# Shaping a minibinder against an EthD domain protein

A lone arginine marks this binding site, the only positive side chain in a patch of prolines, acidic residues and nonpolar surface. The target is an EthD domain-containing protein from Actinomycetes, and the minibinder has 92 residues.

Target sequence: MTNAIMVVKTNPVGGREDEFNAWYSGQHVPEILRVPGFVGARRYVALDQPVDDGGDAGFRYVAIYEIEGPVPDALAALGAAGIEPSPAMDERTSVAVYTTFPPKP

Starting binder: QNELEELLQALIAAIIAFIQAMIKMYRKWRKRKAARAENGDDGDLLSLLGDADDDRRMRLAFRLMFYFLMEPIRQYAERFEELKEEEEEEQQ

The two are predicted to dock like this:
Amino acid sequence: MTNAIMVVKTNPVGGREDEFNAWYSGQHVPEILRVPGFVGARRYVALDQPVDDGGDAGFRYVAIYEIEGPVPDALAALGAAGIEPSPAMDERTSVAVYTTFPPKP
Amino acid sequence: QNELEELLQALIAAIIAFIQAMIKMYRKWRKRKAARAENGDDGDLLSLLGDADDDRRMRLAFRLMFYFLMEPIRQYAERFEELKEEEEEEQQ
Repeated sequence: MTNAIMVVKTNPVGGREDEFNAWYSGQHVPEILRVPGFVGARRYVALDQPVDDGGDAGFRYVAIYEIEGPVPDALAALGAAGIEPSPAMDERTSVAVYTTFPPKP
Repeated sequence: QNELEELLQALIAAIIAFIQAMIKMYRKWRKRKAARAENGDDGDLLSLLGDADDDRRMRLAFRLMFYFLMEPIRQYAERFEELKEEEEEEQQ
């Protein structure tokens, strides 16, 4: 049973969007799904071109990963996996983890 | 006291894993840089463009590894505080 999600917001480097998407969908997502605890993934793209205001509206792509089991174990396994991002991914990123609501006691 | 020792050992292991991941990424970066120097002049345009991509990749990889490895450390610290609070409640 999924008990958390990891929400990753990213942008391609200007002029490298096709490279970014091919890498992200073809390689990056499968690599993450091989990490213990990561059991599902889905990518989304902004409906409109986001206006860069320094907040969440400044990201064009979102990947949502489903986590099953203890979150600290899954994140430690992800960090230890040595997965390298593509240079076609812009350095500004947003990563957040959310657990089920209501929160467990 | 074994639970506190196990948490301390987990924290030490997480720090060691972080250092090992950093060294591994640094070695990959050095290998790519050495391979480009062997195939051409360090100062030519194609080599500089490859260096910039590798530098960007390394900076991003480091930041993400730091983020993912620090979160388990935070969670282990919270569990340590929970166990201390439970001990104090049981002793009242």

Structures and binding effects here are model predictions, so experiments might show something different. Each step mutates the baseline, the best design so far. Mutations lie in the binder's second helix unless noted.

## F68W/L69W/P72F

Binder Phe68 packs on target Met6, Leu78 and Val95, and binder Leu69 on target Ala76 and Gly79. The binder's Pro72 meets the target's own Pro72, Leu75 and Ala76.

For these three mutations together, the prediction is that binding holds, so the baseline stays. Trp68 keeps only Leu78, Trp69 has no steady partner, and Phe72 covers the same residues as the proline. New contacts from the binder's first helix may offset the losses.

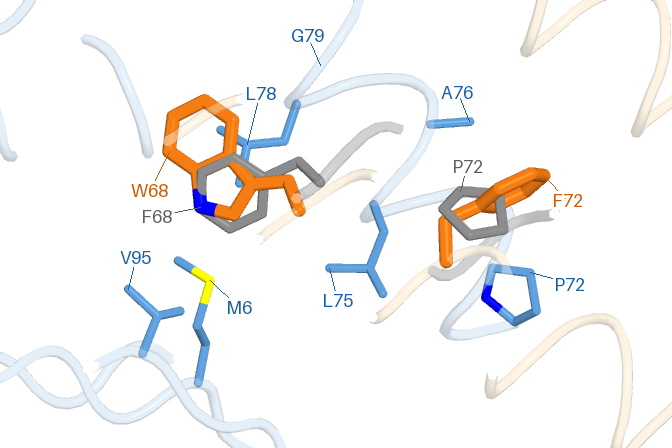
F68W and P72F near target Met6, Pro72, Leu75, Leu78 and Val95, with old side chains gray, new ones orange and target residues blue. Each close-up shows one of several predicted models, with close polar atoms joined by dashes; some don't hold up in repeat predictions, and the text doesn't count them.

## R63F

Binder Arg63 hydrogen-bonds to target Thr93 and the backbone of Glu91.

Predicted binding deteriorates sharply versus the baseline, and the mutation is dropped. The model cannot place this binder with confidence. A rigid, greasy ring may fit poorly beside these polar loop groups.

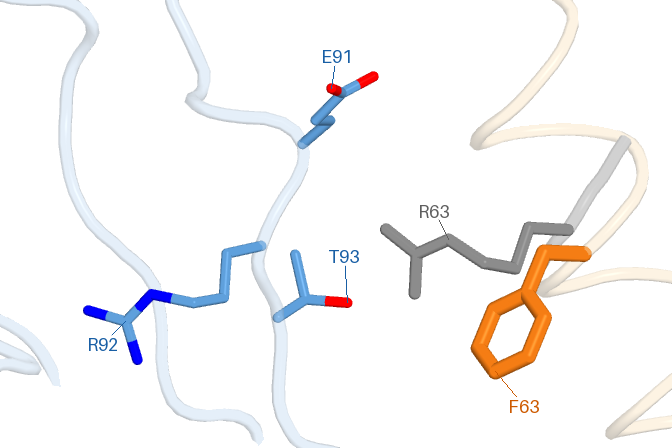
R63F beside target Glu91, Arg92 and Thr93.

## M65Y/F68R/E71N

Binder Met65 grazes target Gly79, Phe68 lies in its nonpolar patch, and Glu71 rests on target Leu75.

Compared with the baseline, this variant is predicted to bind far worse and is set aside. No reliable docking emerges. Burying arginine's charge among hydrophobic residues is a plausible cause, though the other mutations may contribute.

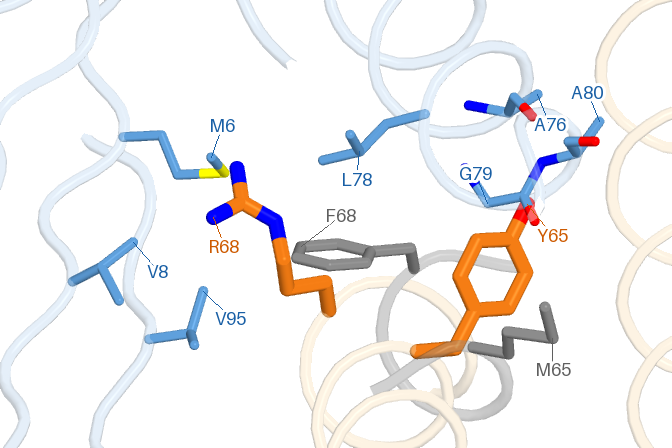
F68R and M65Y, overlaid on the earlier design's pose, near target Met6, Leu78, Gly79 and Val95.

## R56A/R59K

Binder Arg56 hydrogen-bonds to the backbone of target Pro87 and packs on Glu91, close to the like charge of target Arg16. Binder Arg59 forms a salt bridge with Glu91.

With both mutations in place, modelled binding is much weaker, and the baseline stands. The complex has no dependable geometry. Alanine cannot supply the side-chain hydrogen bond, and lysine keeps the charge with less reach, so the hold on this loop probably loosens.

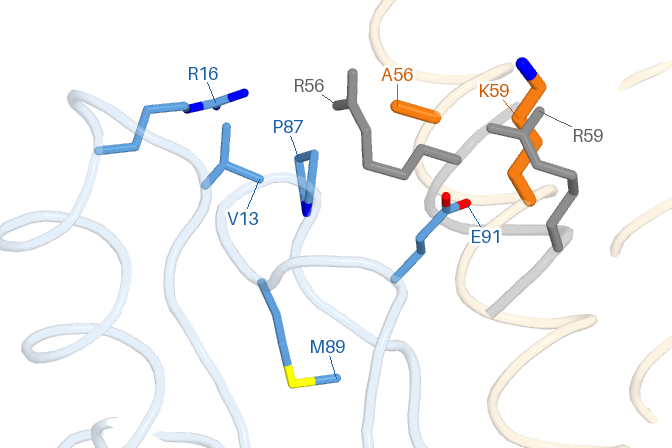
R56A and R59K near target Arg16, Pro87, Met89 and Glu91.

## M70S/P72L

Binder Met70 has no steady target contact, while binder Pro72 lies against target Pro72, Leu75 and Ala76.

Predicted binding goes up greatly, and this pair enters the baseline. Leu72 keeps the proline's partners, Ser70 stays off the interface, and binder Phe18 gains target Leu75, Ala76 and Gly79. Proline strains a helix, so replacing it may help both binder helices settle, although the serine's share is unknown.

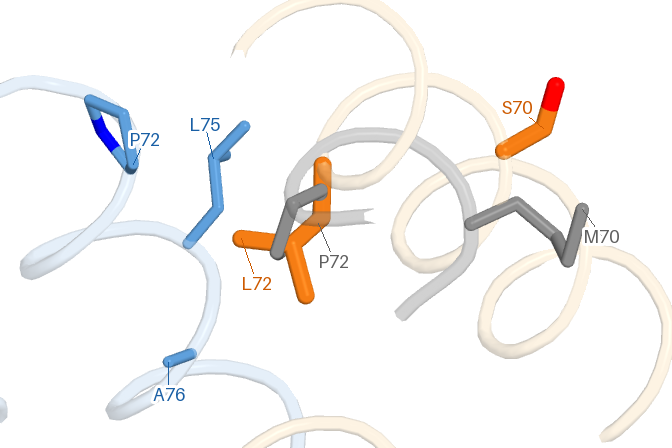
P72L and M70S, with target Pro72, Leu75 and Ala76.

## M65L/Y76W

Binder Met65 now packs on target Gly79, and binder Tyr76 on target Pro72.

If tested, this variant should come out behind the baseline, so it is not kept. Leu65 retains Gly79, but Trp76 only brushes the proline, and binder Ala21 loses target Ala80. The larger ring may sit less snugly, or the branched leucine may shift the helices.

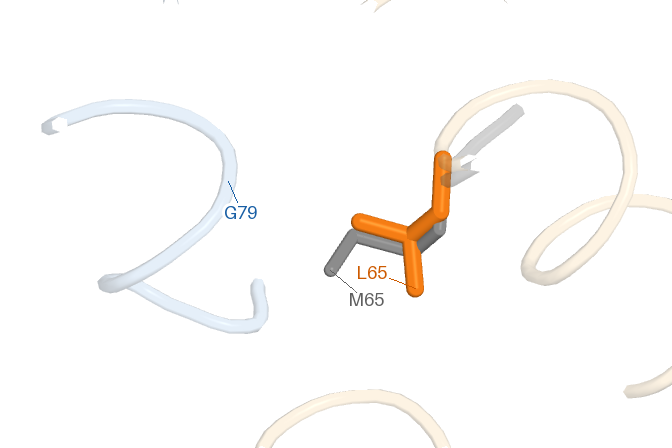
M65L beside target Gly79.

## Y67L

Binder Tyr67 packs on Val95 in a target strand and hydrogen-bonds to its backbone.

For Y67L, the prediction is that binding improves, and the mutation is carried forward. Leu67 gives up the hydrogen bond but packs on target Thr93 as well as Val95, while binder Arg56 and Leu60 gain packing on target Pro87. A smaller side chain may let the helix seat more comfortably.

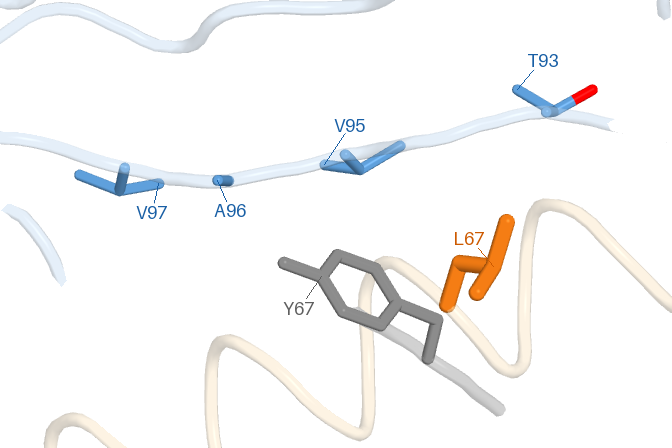
Y67L against target Thr93, Val95, Ala96 and Val97.

## K28R

Binder Lys28, in the first helix, has no steady partner in the current baseline.

Predicted binding holds steady, and lysine stays. Arg28 does form a salt bridge with target Glu84. Such a pair may gain little if water already solvates both charges well.

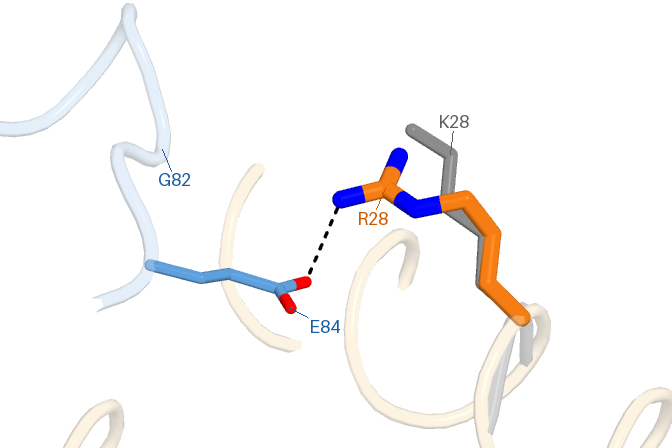
K28R near target Gly82 and Glu84.

## E82R

Binder Glu82 makes no lasting contact with the target.

Against the baseline, this variant's computed binding is equivalent, so it is not adopted. Arg82 just skims Pro105 at the target's C-terminus, and is probably too peripheral for the charge reversal to matter.

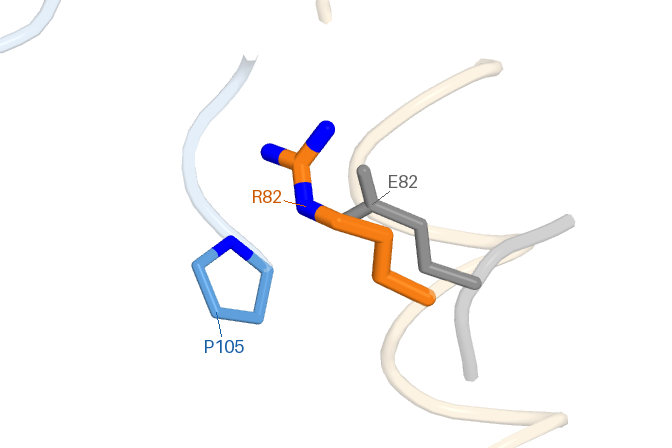
E82R near target Pro105.

## R57K/R59E/E71D

Binder Arg57 packs on target Glu84 and Pro87 and forms a salt bridge with Glu84. Binder Arg59 pairs with target Glu91, and binder Glu71 lies on target Leu75 and Val97.

With these mutations, binding is expected to be far weaker, and the baseline is unchanged. The model finds no convincing arrangement. Glu59 would face a like charge, and Asp71 offers less carbon surface to nonpolar neighbours, but the effects cannot be separated.

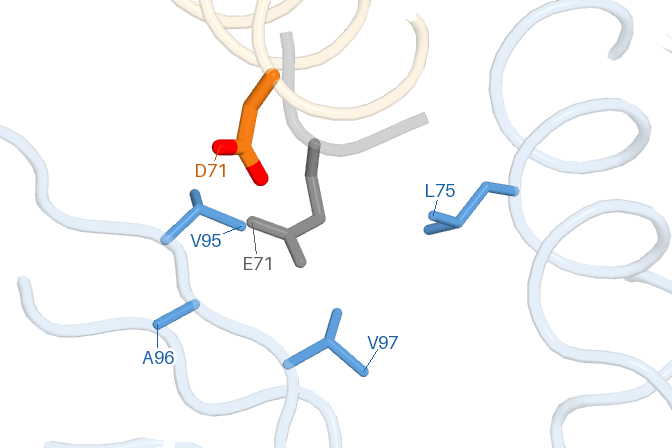
E71D, superposed on the earlier design's pose, near target Leu75, Val95 and Val97.

## R57M/L64F/Y76F

Binder Arg57 engages target Glu84 and Pro87, Leu64 packs on target Pro85, Met89 and Thr93, and Tyr76 covers target Pro72.

Predicted binding goes down, and all three are discarded. Phe64 adds Val95 and Phe76 keeps the proline, but Met57 touches only Pro87, and binder Arg56 loses its hydrogen bond to the target's Met89 backbone. Lost polar contacts may outweigh the extra packing.

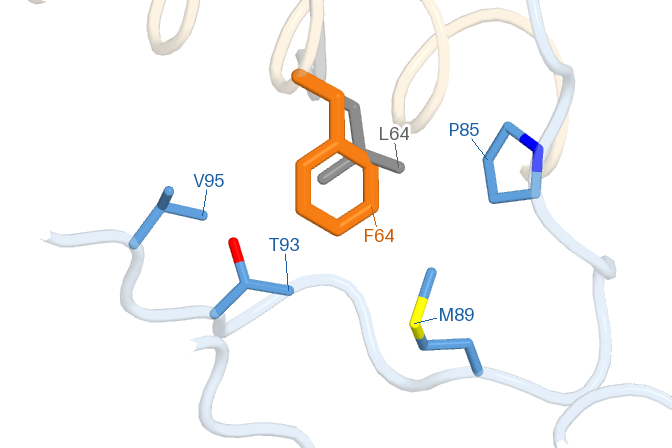
L64F among target Pro85, Met89, Thr93 and Val95.

## D53N/R56A/L72V

Binder Asp53 forms a salt bridge with target Arg16 and packs on Pro87, near target Glu19. Binder Arg56 now hydrogen-bonds to the target's Pro87 and Met89 backbones and pairs with Glu91. Binder Leu72 covers target Pro72, Leu75 and Ala76.

In a test, this variant should fall far behind the baseline, so it goes no further. Its placement is uncertain. The mutations remove charged links to the loops and shorten a packing side chain, and any of these could be responsible.

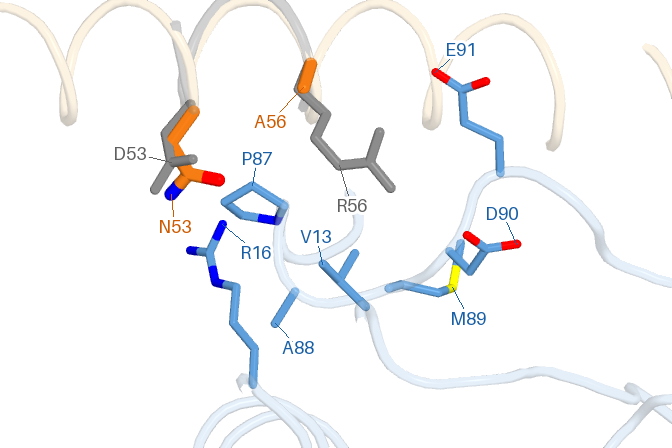
R56A and D53N, laid onto the earlier design's pose, near target Arg16, Pro87, Met89 and Glu91.

## R63N/F68V/E71I

Binder Arg63 packs on target Glu91 and hydrogen-bonds to its backbone. Binder Phe68 touches target Leu78 and Val95, and binder Glu71 touches target Leu75 and Val97.

For this trio, the prediction is that binding improves, making it the baseline. Val68 packs on Leu75 and Leu78, Ile71 spans Leu75, Val95 and Val97, and Asn63 has no steady contact. Replacing a charge with hydrocarbon plausibly suits this patch, though no single mutation can take the credit. Arg63 proves dispensable here, suggesting that R63F suffers from the ring it adds.

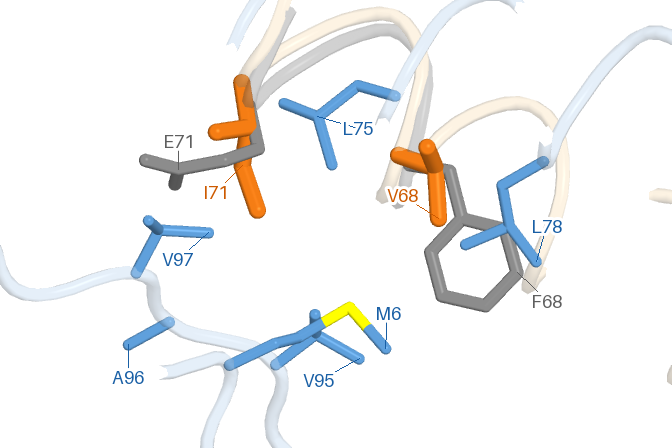
E71I and F68V against target Leu75, Leu78, Val95 and Val97.

## R57V

Binder Arg57 packs on target Glu84 and Pro87.

Modelled binding deteriorates versus the baseline, so arginine remains. Val57 reaches only Pro87, and neighbouring Arg56 loses its links to target Glu91 and the Met89 backbone. The long side chain at 57 may help position the helix along this loop.

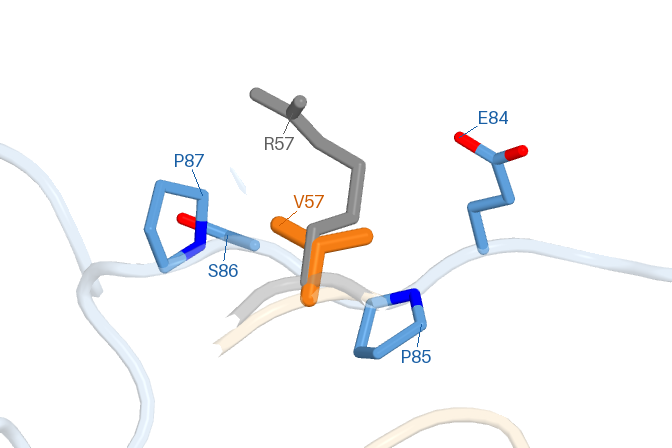
R57V beside target Glu84, Pro85, Ser86 and Pro87.

## L72F

Binder Leu72 sits against target Pro72, Leu75 and Ala76.

Set against the baseline, this variant is predicted to bind worse, and leucine stays. Phe72 touches the same residues, while binder Arg57 loses target Pro87. The local contacts do not explain the decline, though the bulkier ring may nudge the helix.

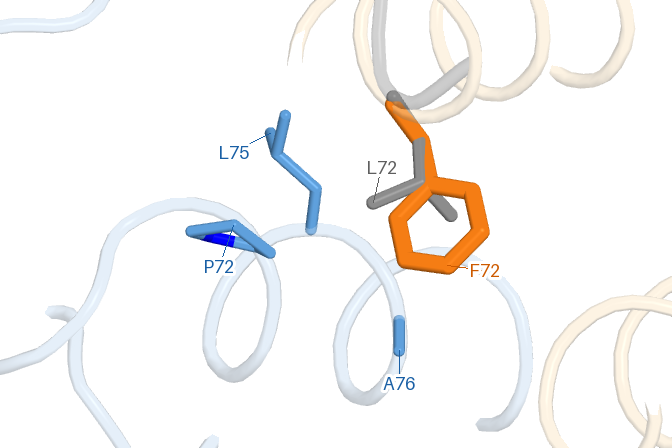
L72F against target Pro72, Leu75 and Ala76.

## R56K/R57V

Binder Arg56 links to target Glu91 and the Pro87 and Met89 backbones, while Arg57 lies on target Glu84 and Pro87.

With both replaced, predicted binding is far weaker, and the pair is rejected. No trustworthy pose results. The drop exceeds that of R57V alone, suggesting that lysine's charge cannot substitute for the forked hydrogen-bonding group of Arg56.

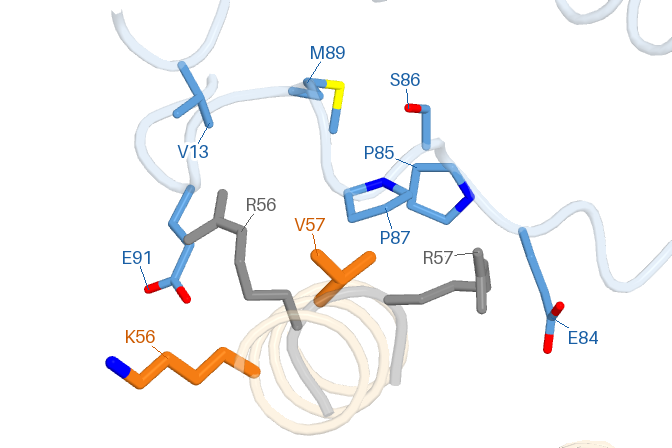
R56K and R57V, overlaid on the earlier design's pose, near target Glu84, Pro87, Met89 and Glu91.

## The resulting design

The best design carries R63N/Y67L/F68V/M70S/E71I/P72L. It is predicted to bind far better than the start, with a confidently modelled interface.

Final binder: QNELEELLQALIAAIIAFIQAMIKMYRKWRKRKAARAENGDDGDLLSLLGDADDDRRMRLAFNLMFLVLSILIRQYAERFEELKEEEEEEQQ

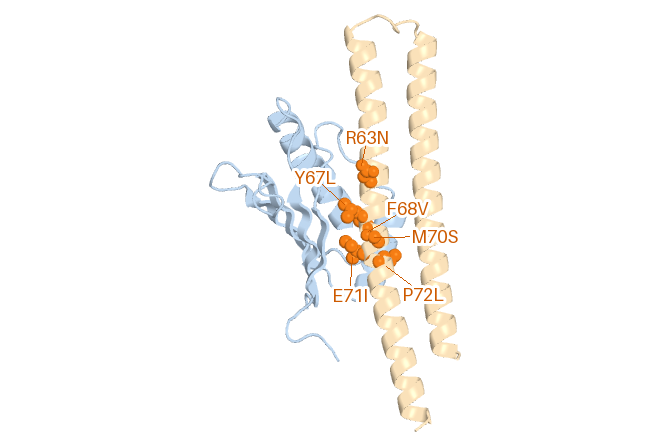
The whole final complex, with the target pale blue, the binder pale orange and side chains that differ from the start as orange spheres.

## What this target wants

Along the target's loops, the predictions favor long, charged side chains. Binder Arg56 grips the backbone and Glu91, and Arg57 lies across Glu84 and Pro87. Asp53 and Arg59 pair with target Arg16 and Glu91, though neither is tested alone. Nearby, binder Leu60 and Leu64 cover target Pro85 and Met89.

Over the target's helix and strand, the predictions favor moderate aliphatic side chains: binder Val68, Ile71 and Leu72 against target Leu75 and its neighbours. Leucine is also preferred to tyrosine at 67, despite making no steady contact in the final model. Binder Phe18, Met65 and Tyr76 add packing along the target helix.

The predictions argue against phenylalanine at binder positions 63 and 72, against shortening Arg56 or Arg57, and, less directly, against charge at 68 or proline at 72. Arginine at peripheral positions 28 and 82 brings no predicted gain.